Scientist: The target is spermidine N(1)-acetyltransferase: MPSAHSVKLRPLEREDLRYVHQLDNNASVMRYWFEEPYEAFVELSDLYDKHIHDQSERRFVVECDGEKAGLVELVEINHVHRRAEFQIIISPEYQGKGLATRAAKLAMDYGFTVLNLYKLYLIVDKENEKAIHIYRKLGFSVEGELMHEFFINGQYRNAIRMCIFQHQYLAEHKTPGQTLLKPTAQ

The starting design is a 65-residue minibinder: SRQPISIFTILSKIRRFLPGNENFARYFGAIARFFVRLIKKEGREFTSEEADRLINEQIRELEAQ

Folding the sequences together gives this model.
């Protein structure tokens, strides 16, 4: 049965940093980033300790049947204007299973109901049709085009800024039956 | 925002600009190394706008090679 998997978000923890590092790089990329994988992990761990309580960022591990399957991020959180940027990454072995949509809905529910954000937005390459399709299915709408935002393969490329508002989300979605993980205690 | 952003947000930005790129691993590693060295060894901090600008400059330099 498709979609029988249990999909959950939990807050990123220090012990997840090796997974995040591996998700960011394959083995060949680790050589370009650092001289040794151990050194890269130590550097990330030190930086994690510096930023763990930064209220402008929230990160969650995506779990699929108890296994780490990806990362969801709310970044650039502006508590005065109640907006944040949304990003999601699914591990290659878990791609193509609808996990991005399920995990993103849980993250949006957290942003709109727990953090009480008014607006979530993202920026994507205009030519990334697959990502744009997913975001449209999640309820995001194009709010603007950023001219020549990226320089890729010798050419400037446009980016699309997409957004969704709290009222749109709440009117179109019931609160999920599973509660997202509780905010980190202060 | 004038506040410094974390390396994790910088990595998120780099990742956002490179999906599907044939050179993704090489570019991501080079750009991430650029930022990590400045943050860890020189104590640099970056705002979101500054990071965006530098990421794009690094991409242009890599594309010119």
């Amino acid at each position: 049965m498709p979609s029988a998997h249990s999909v959950k978000l939990r807050p990123l923890e220090r012990e997840d940093l090796r997974y995040v590092h591996q998700l960011d790089n394959n083995a060949s990329v680790m050589r370009y980033w650092f001289e040794e994988p151990y050194e890269a992990f130590v550097e990330l761990s030190d930086l994690y300790d510096k930023h763990i309580h930064d209220q402008s960022e929230r990160r969650f591990v995506v779990e699929c049947d108890g296994e780490k399957a990806g990362l969801v991020e709310l970044v650039e959180i502006n508590h005065v204007h109640r907006r944040a940027e949304f990003q999601i990454i699914i591990s290659p072995e878990y791609q193509g299973k609808g996990l991005a949509t399920r995990a993103a809905k849980l993250a949006m529910d957290y942003g709109f109901t727990v953090l009480n954000l008014y607006k979530l937005y993202l920026i994507v390459d205009k030519e990334n049709e697959k990502a744009i399709h997913i975001y449209r299915k999640l309820g995001f709408s194009v709010e603007g085009e950023l001219m020549h935002e990226f320089f890729i393969n010798g050419q400037y490329r446009n980016a699309i800024r997409m957004c969704i508002f709290q009222h749109q989300y709440l009117a179109e979605h019931k609160t999920p039956g599973q509660t997202l993980l509780k905010p980190t205690a202060q | 925002s004038r506040q410094p952003i974390s390396i994790f947000t910088i990595l998120s930005k780099i990742r956002r600009f490179l999906p599907g790129n044939e050179n993704f691993a090489r570019y991501f590693g080079a750009i991430a190394r650029f930022f990590v060295r400045l943050i860890k060894k020189e104590g640099r901090e970056f705002t979101s706008e500054e990071a965006d600008r530098l990421i794009n400059e690094q991409i242009r330099e890599l594309e010119a090679q």

How does it sit on the target?

Colleague: It has three helices, but the prediction cannot place it reliably. Every structure and outcome here comes from computation, not from an experiment.

Scientist: What does N21S do in the binder loop after helix 1?

Colleague: It is predicted to be harmless, with no gain, so the start remains the running best. Placement is uncertain with either polar residue.

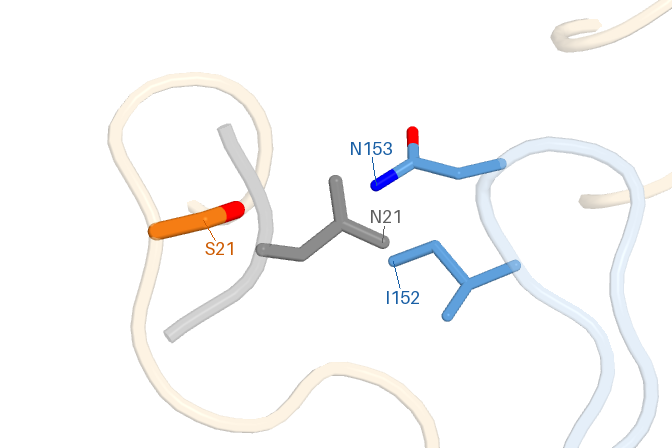
N21S near target I152 and N153, with the old side chain gray, the new one orange and target residues blue. These views use one predicted model apiece and draw its polar contacts as dashes; the discussion ignores those that don't recur across predictions.

Scientist: And I7F+R15Y, in helix 1?

Colleague: This pair is predicted to be harmful and is dropped. With both aromatics the binder still has no settled position, so contacts cannot explain the loss.

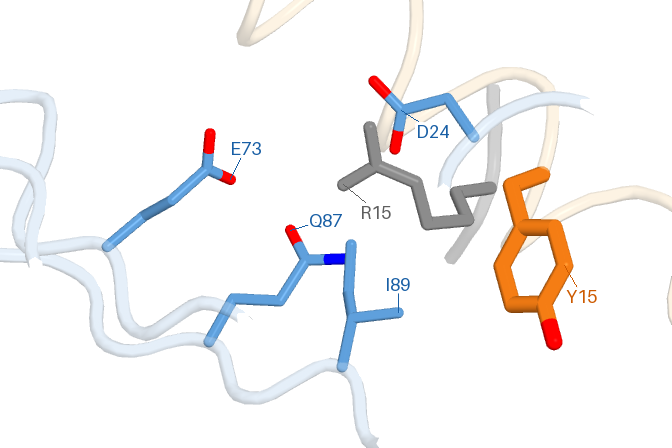
R15Y near target D24, E73, Q87 and I89.

Scientist: What about R26I+E45D, in helix 2 and the following loop?

Colleague: The variant comes out neutral and is not kept. Removing a positive charge and shortening an acidic side chain leaves the placement unresolved.

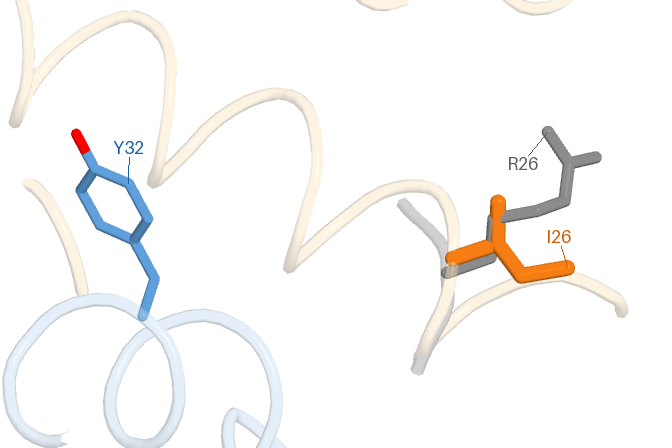
R26I beside target Y32.

Scientist: How does F8L+N21S fare?

Colleague: It is predicted to be helpful and becomes the running best. The binder now has a defined position, with L8 in helix 1 nestled against target L17, Y48 and R59, and S21 grazing target N153. Since N21S alone changes little, F8L looks responsible, perhaps because leucine fits where a rigid ring does not.

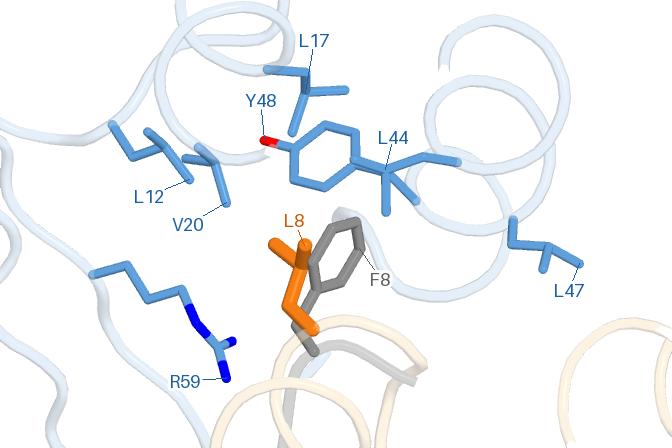
F8L among target L12, L17, V20, L44, L47, Y48 and R59.

Scientist: What happens with S6R+T9N, around the start of helix 1?

Colleague: The prediction is that it is very harmful. Binder S6 rests against target H51 and hydrogen-bonds to target E57, while binder T9 bonds to target E57 and R59. The variant loses its defined placement, suggesting that one or both small hydroxyl residues help anchor it.

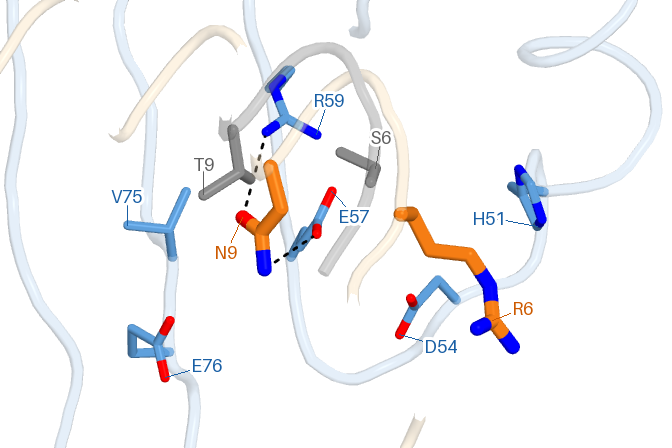
S6R+T9N near target H51, E57 and R59.

Scientist: And I5Q+R15F?

Colleague: That is also predicted to be very harmful. In the opening loop, I5 only brushes target H51, E57 and E76, while binder R15 lies against target I89. Afterward the binder cannot be placed reliably, and either substitution could be the cause.

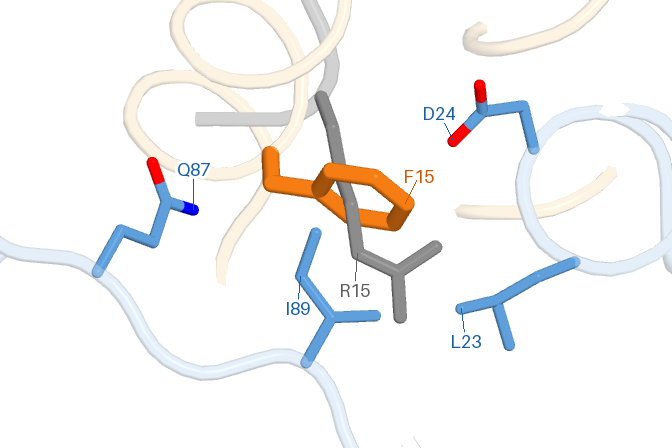
R15F near target L23, D24, Q87 and I89.

Scientist: What of A25P+S48A, in helices 2 and 3?

Colleague: It is predicted to be harmless, and the running best stands. Proline extends position 25's contact from target V29 to target S28 and Y32, while position 48 still skims target E76. Binder K40 loses its contacts with target D46 and L47, which may offset any gain.

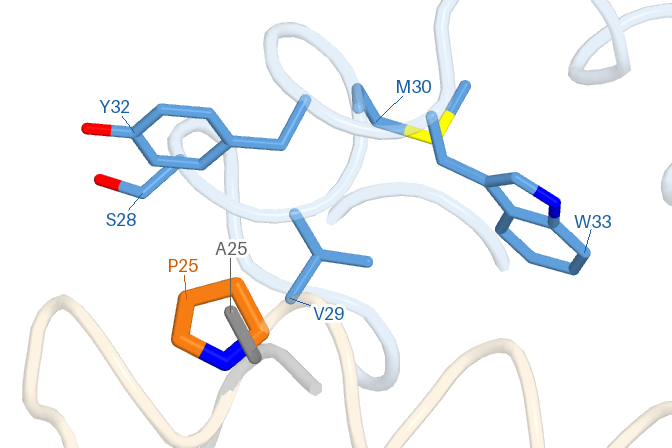
A25P near target S28, V29 and Y32.

Scientist: What does F17H do in helix 1?

Colleague: This substitution is predicted to be helpful and is carried forward. Both rings lie against target F150. Elsewhere, binder N56 gains contact with that same residue, and binder R33 loses a hydrogen bond to the backbone of target Y32. A smaller, more polar ring may let helix 3 settle closer.

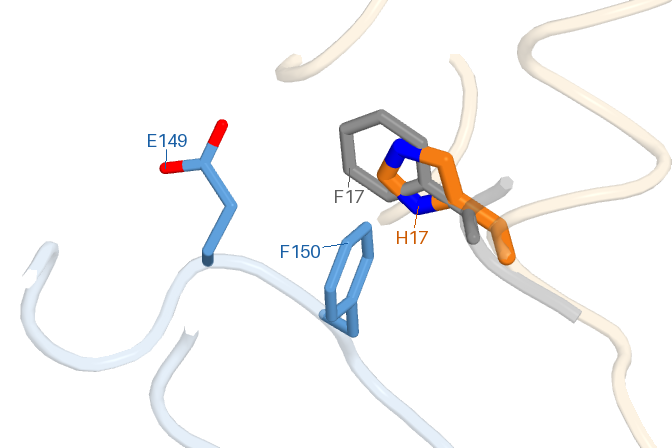
F17H beside target E149 and F150.

Scientist: How about R26E+I59R?

Colleague: It comes out as very harmful. Binder R26 has only glancing contact with target W33, while I59 in helix 3 leans on target F151. The variant has no reliable placement. Putting a charge against that aromatic ring is a plausible cause, but so is the charge reversal at 26.

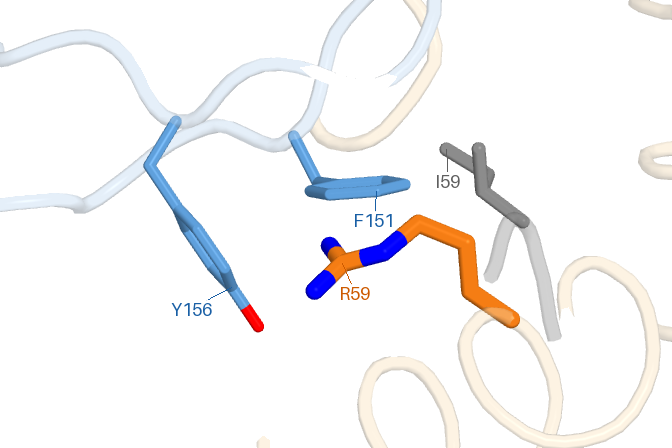
I59R near target F151 and Y156.

Scientist: And A25G+I39M, both in helix 2?

Colleague: Together they are predicted to be helpful, giving a new running best. Neither alanine nor glycine at 25 now touches the target consistently, and methionine meets target L47 as isoleucine does. These contacts do not explain the gain.

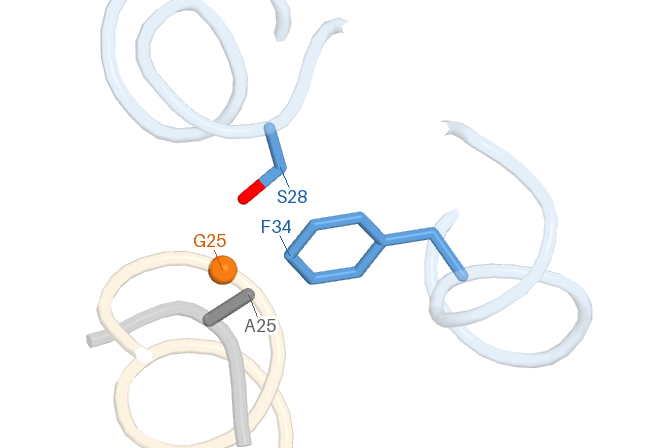
A25G near target S28 and F34.

Scientist: What follows from H17M?

Colleague: It is predicted to be harmful, so histidine stays. Methionine still touches target F150, but binder R16 loses its contact there, and binder S6 loses hydrogen bonds involving target E57 and R59. Gains elsewhere, including salt bridges from binder K13 and R15 to target E76 and E73, apparently do not compensate.

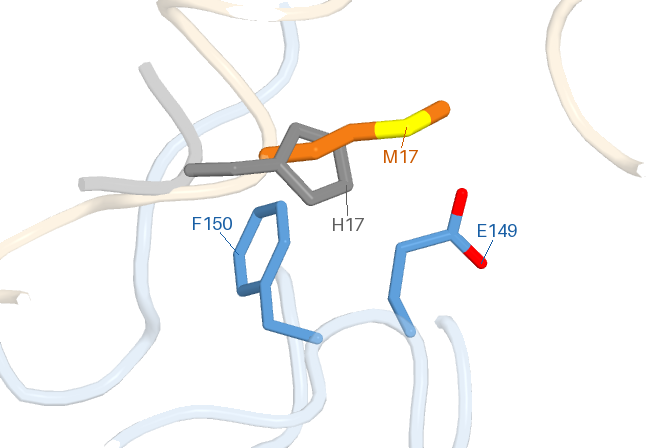
H17M beside target E149 and F150.

Scientist: What about I59T+E63S, in helix 3?

Colleague: The predicted effect is harmful. Threonine keeps position 59 against target F151. Binder E63, however, hydrogen-bonds to the backbone of target N153 and G154, whereas serine merely grazes target F151. It is probably too short to reach that loop, though the more polar residue at 59 may also cost something.

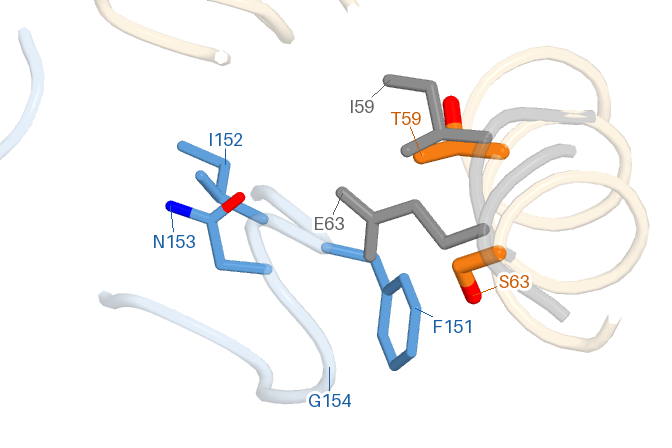
I59T+E63S near target F151, I152, N153 and G154.

Scientist: And R15K+F24Y?

Colleague: This variant is predicted to be harmful. Binder R15 forms a salt bridge with target D24 and lies along target I89, while lysine hardly reaches either. In helix 2, tyrosine trades F24's packing against target D24 for a hydrogen bond. Positive charge alone may not suffice at 15, but the two effects are not separated.

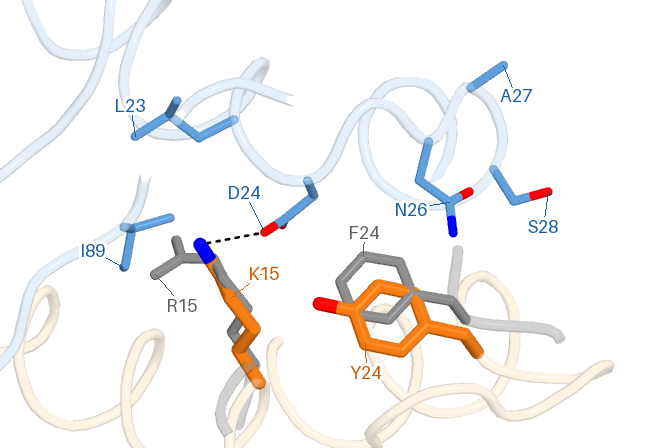
R15K+F24Y near target L23, D24 and I89.

Scientist: How does R16T+K40E turn out?

Colleague: It is predicted to be very harmful. Binder R16 loses its salt bridge to target E85, although threonine still touches target F150 and hydrogen-bonds to target Q87. In helix 2, K40's bridge to target D46 gives way to neighbouring negative charges. Both changes plausibly spoil the match to acidic parts of the target.

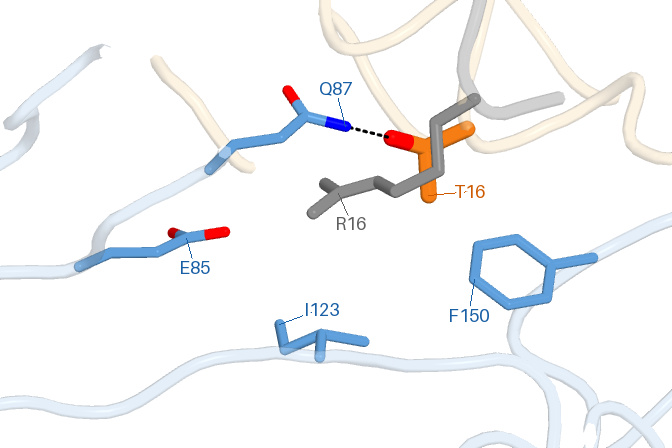
R16T among target E85, Q87, I123 and F150.

Scientist: What does L8Y+K40R do?

Colleague: It too is predicted to be very harmful. Arginine at 40 preserves the bridge to target D46. Tyrosine keeps leucine's partners, adds target L12, V20, H51 and I52, and hydrogen-bonds to the backbone of target Y48. More contact need not mean a better fit: as with F8, the ring may be too bulky, though K40R could contribute.

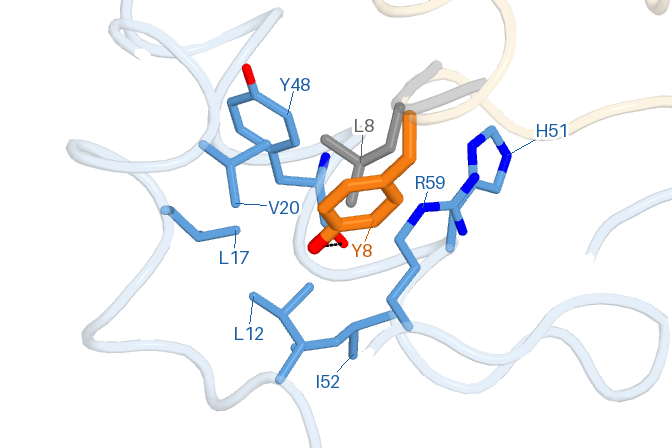
L8Y among target L12, L17, V20, Y48, H51, I52 and R59.

Scientist: And R16Q by itself?

Colleague: That is predicted to be harmful. Glutamine stays against target F150 and hydrogen-bonds to the backbone of target I123, but cannot form the salt bridge to target E85. This points more directly to the value of arginine's charge.

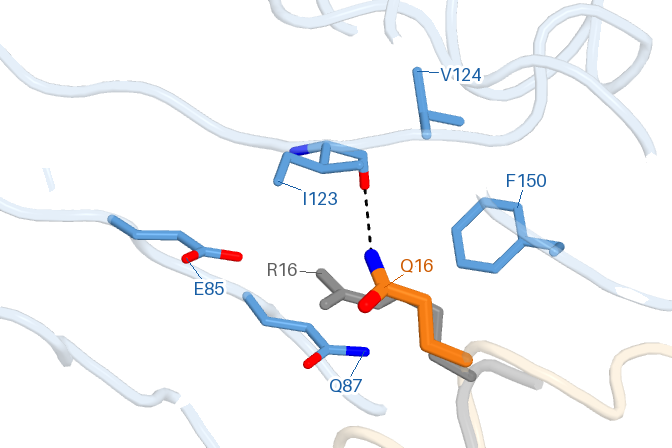
R16Q near target E85, Q87, I123 and F150.

Scientist: What about P19A, in the loop after helix 1?

Colleague: It is predicted to be helpful and joins the running best. Proline has no consistent target contact, and alanine only brushes target R157. Elsewhere, binder R15 gains a hydrogen bond to the backbone of target V20, binder R26 meets target Y32, and binder F28 exchanges target D24 for V29. Freeing the loop from proline's constraint may let both helices seat better.

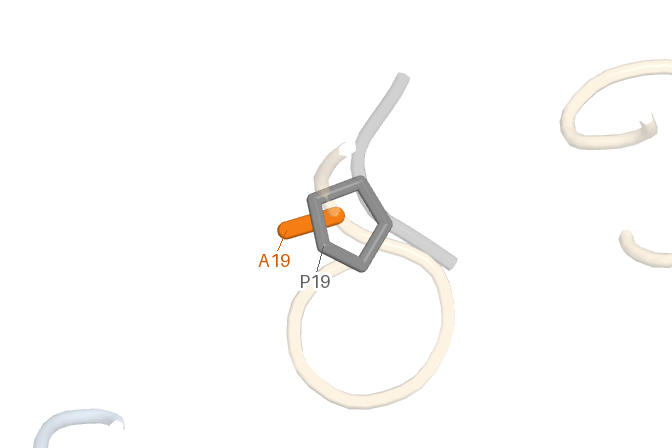
P19A, with no target residue close enough to be drawn.

Scientist: And I59M+E63T?

Colleague: The pair is predicted to be harmful and is dropped. Binder I59 sits against target F151 and I152, and binder E63 bonds to the backbone of target N153 and G154. Both replacements only skim target F151, and binder Y27 loses target I152, suggesting a looser hold on that loop.

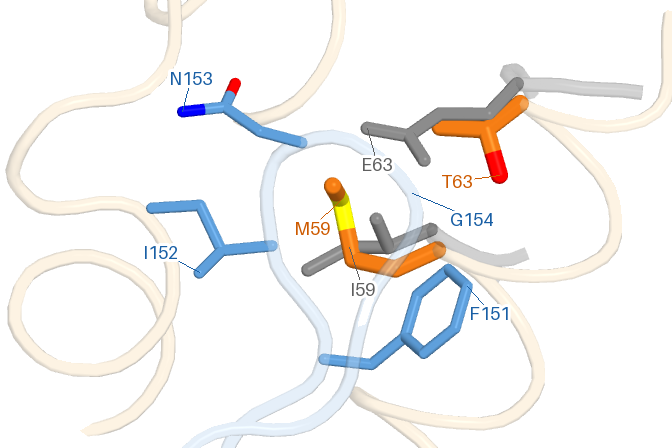
I59M+E63T near target F151, I152, N153 and G154.

Scientist: Which design is best overall?

Colleague: The one carrying F8L+F17H+P19A+N21S+A25G+I39M, which is predicted to be far better than the start and has a confidently modelled interface: SRQPISILTILSKIRRHLAGSENFGRYFGAIARFFVRLMKKEGREFTSEEADRLINEQIRELEAQ

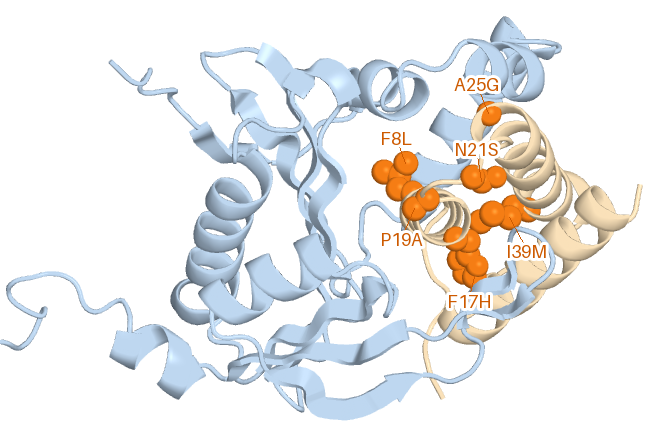
The final complex, with the target pale blue, the binder pale orange and side chains that differ from the start as orange spheres.

Scientist: So what does this target want from a binder?

Colleague: Around helix 1, the predictions favor leucine at 8 against target L17 and Y48, small hydroxyl residues at 6 and 9 for target E57 and R59, and histidine at 17 beside target F150. They favor positive partners for the target's acids: binder R15, R16 and K40 for target D24, E85 and D46, respectively.

In helix 2, nonpolar F28, A32, V36 and M39 cover target V29, W33 and L47, and the preceding loop does better with alanine than proline at 19. In helix 3, the favored residues are isoleucine at 59 against target F151 and I152, and glutamate at 63 reaching the backbone of target N153 and G154.

The predictions argue against aromatics at 8, removing or reversing those positive charges, and shortening the side chain at 63. Support is most direct at binder positions 16, 17 and 19, followed by 8; the other preferences are inferred from paired substitutions or modelled contacts alone.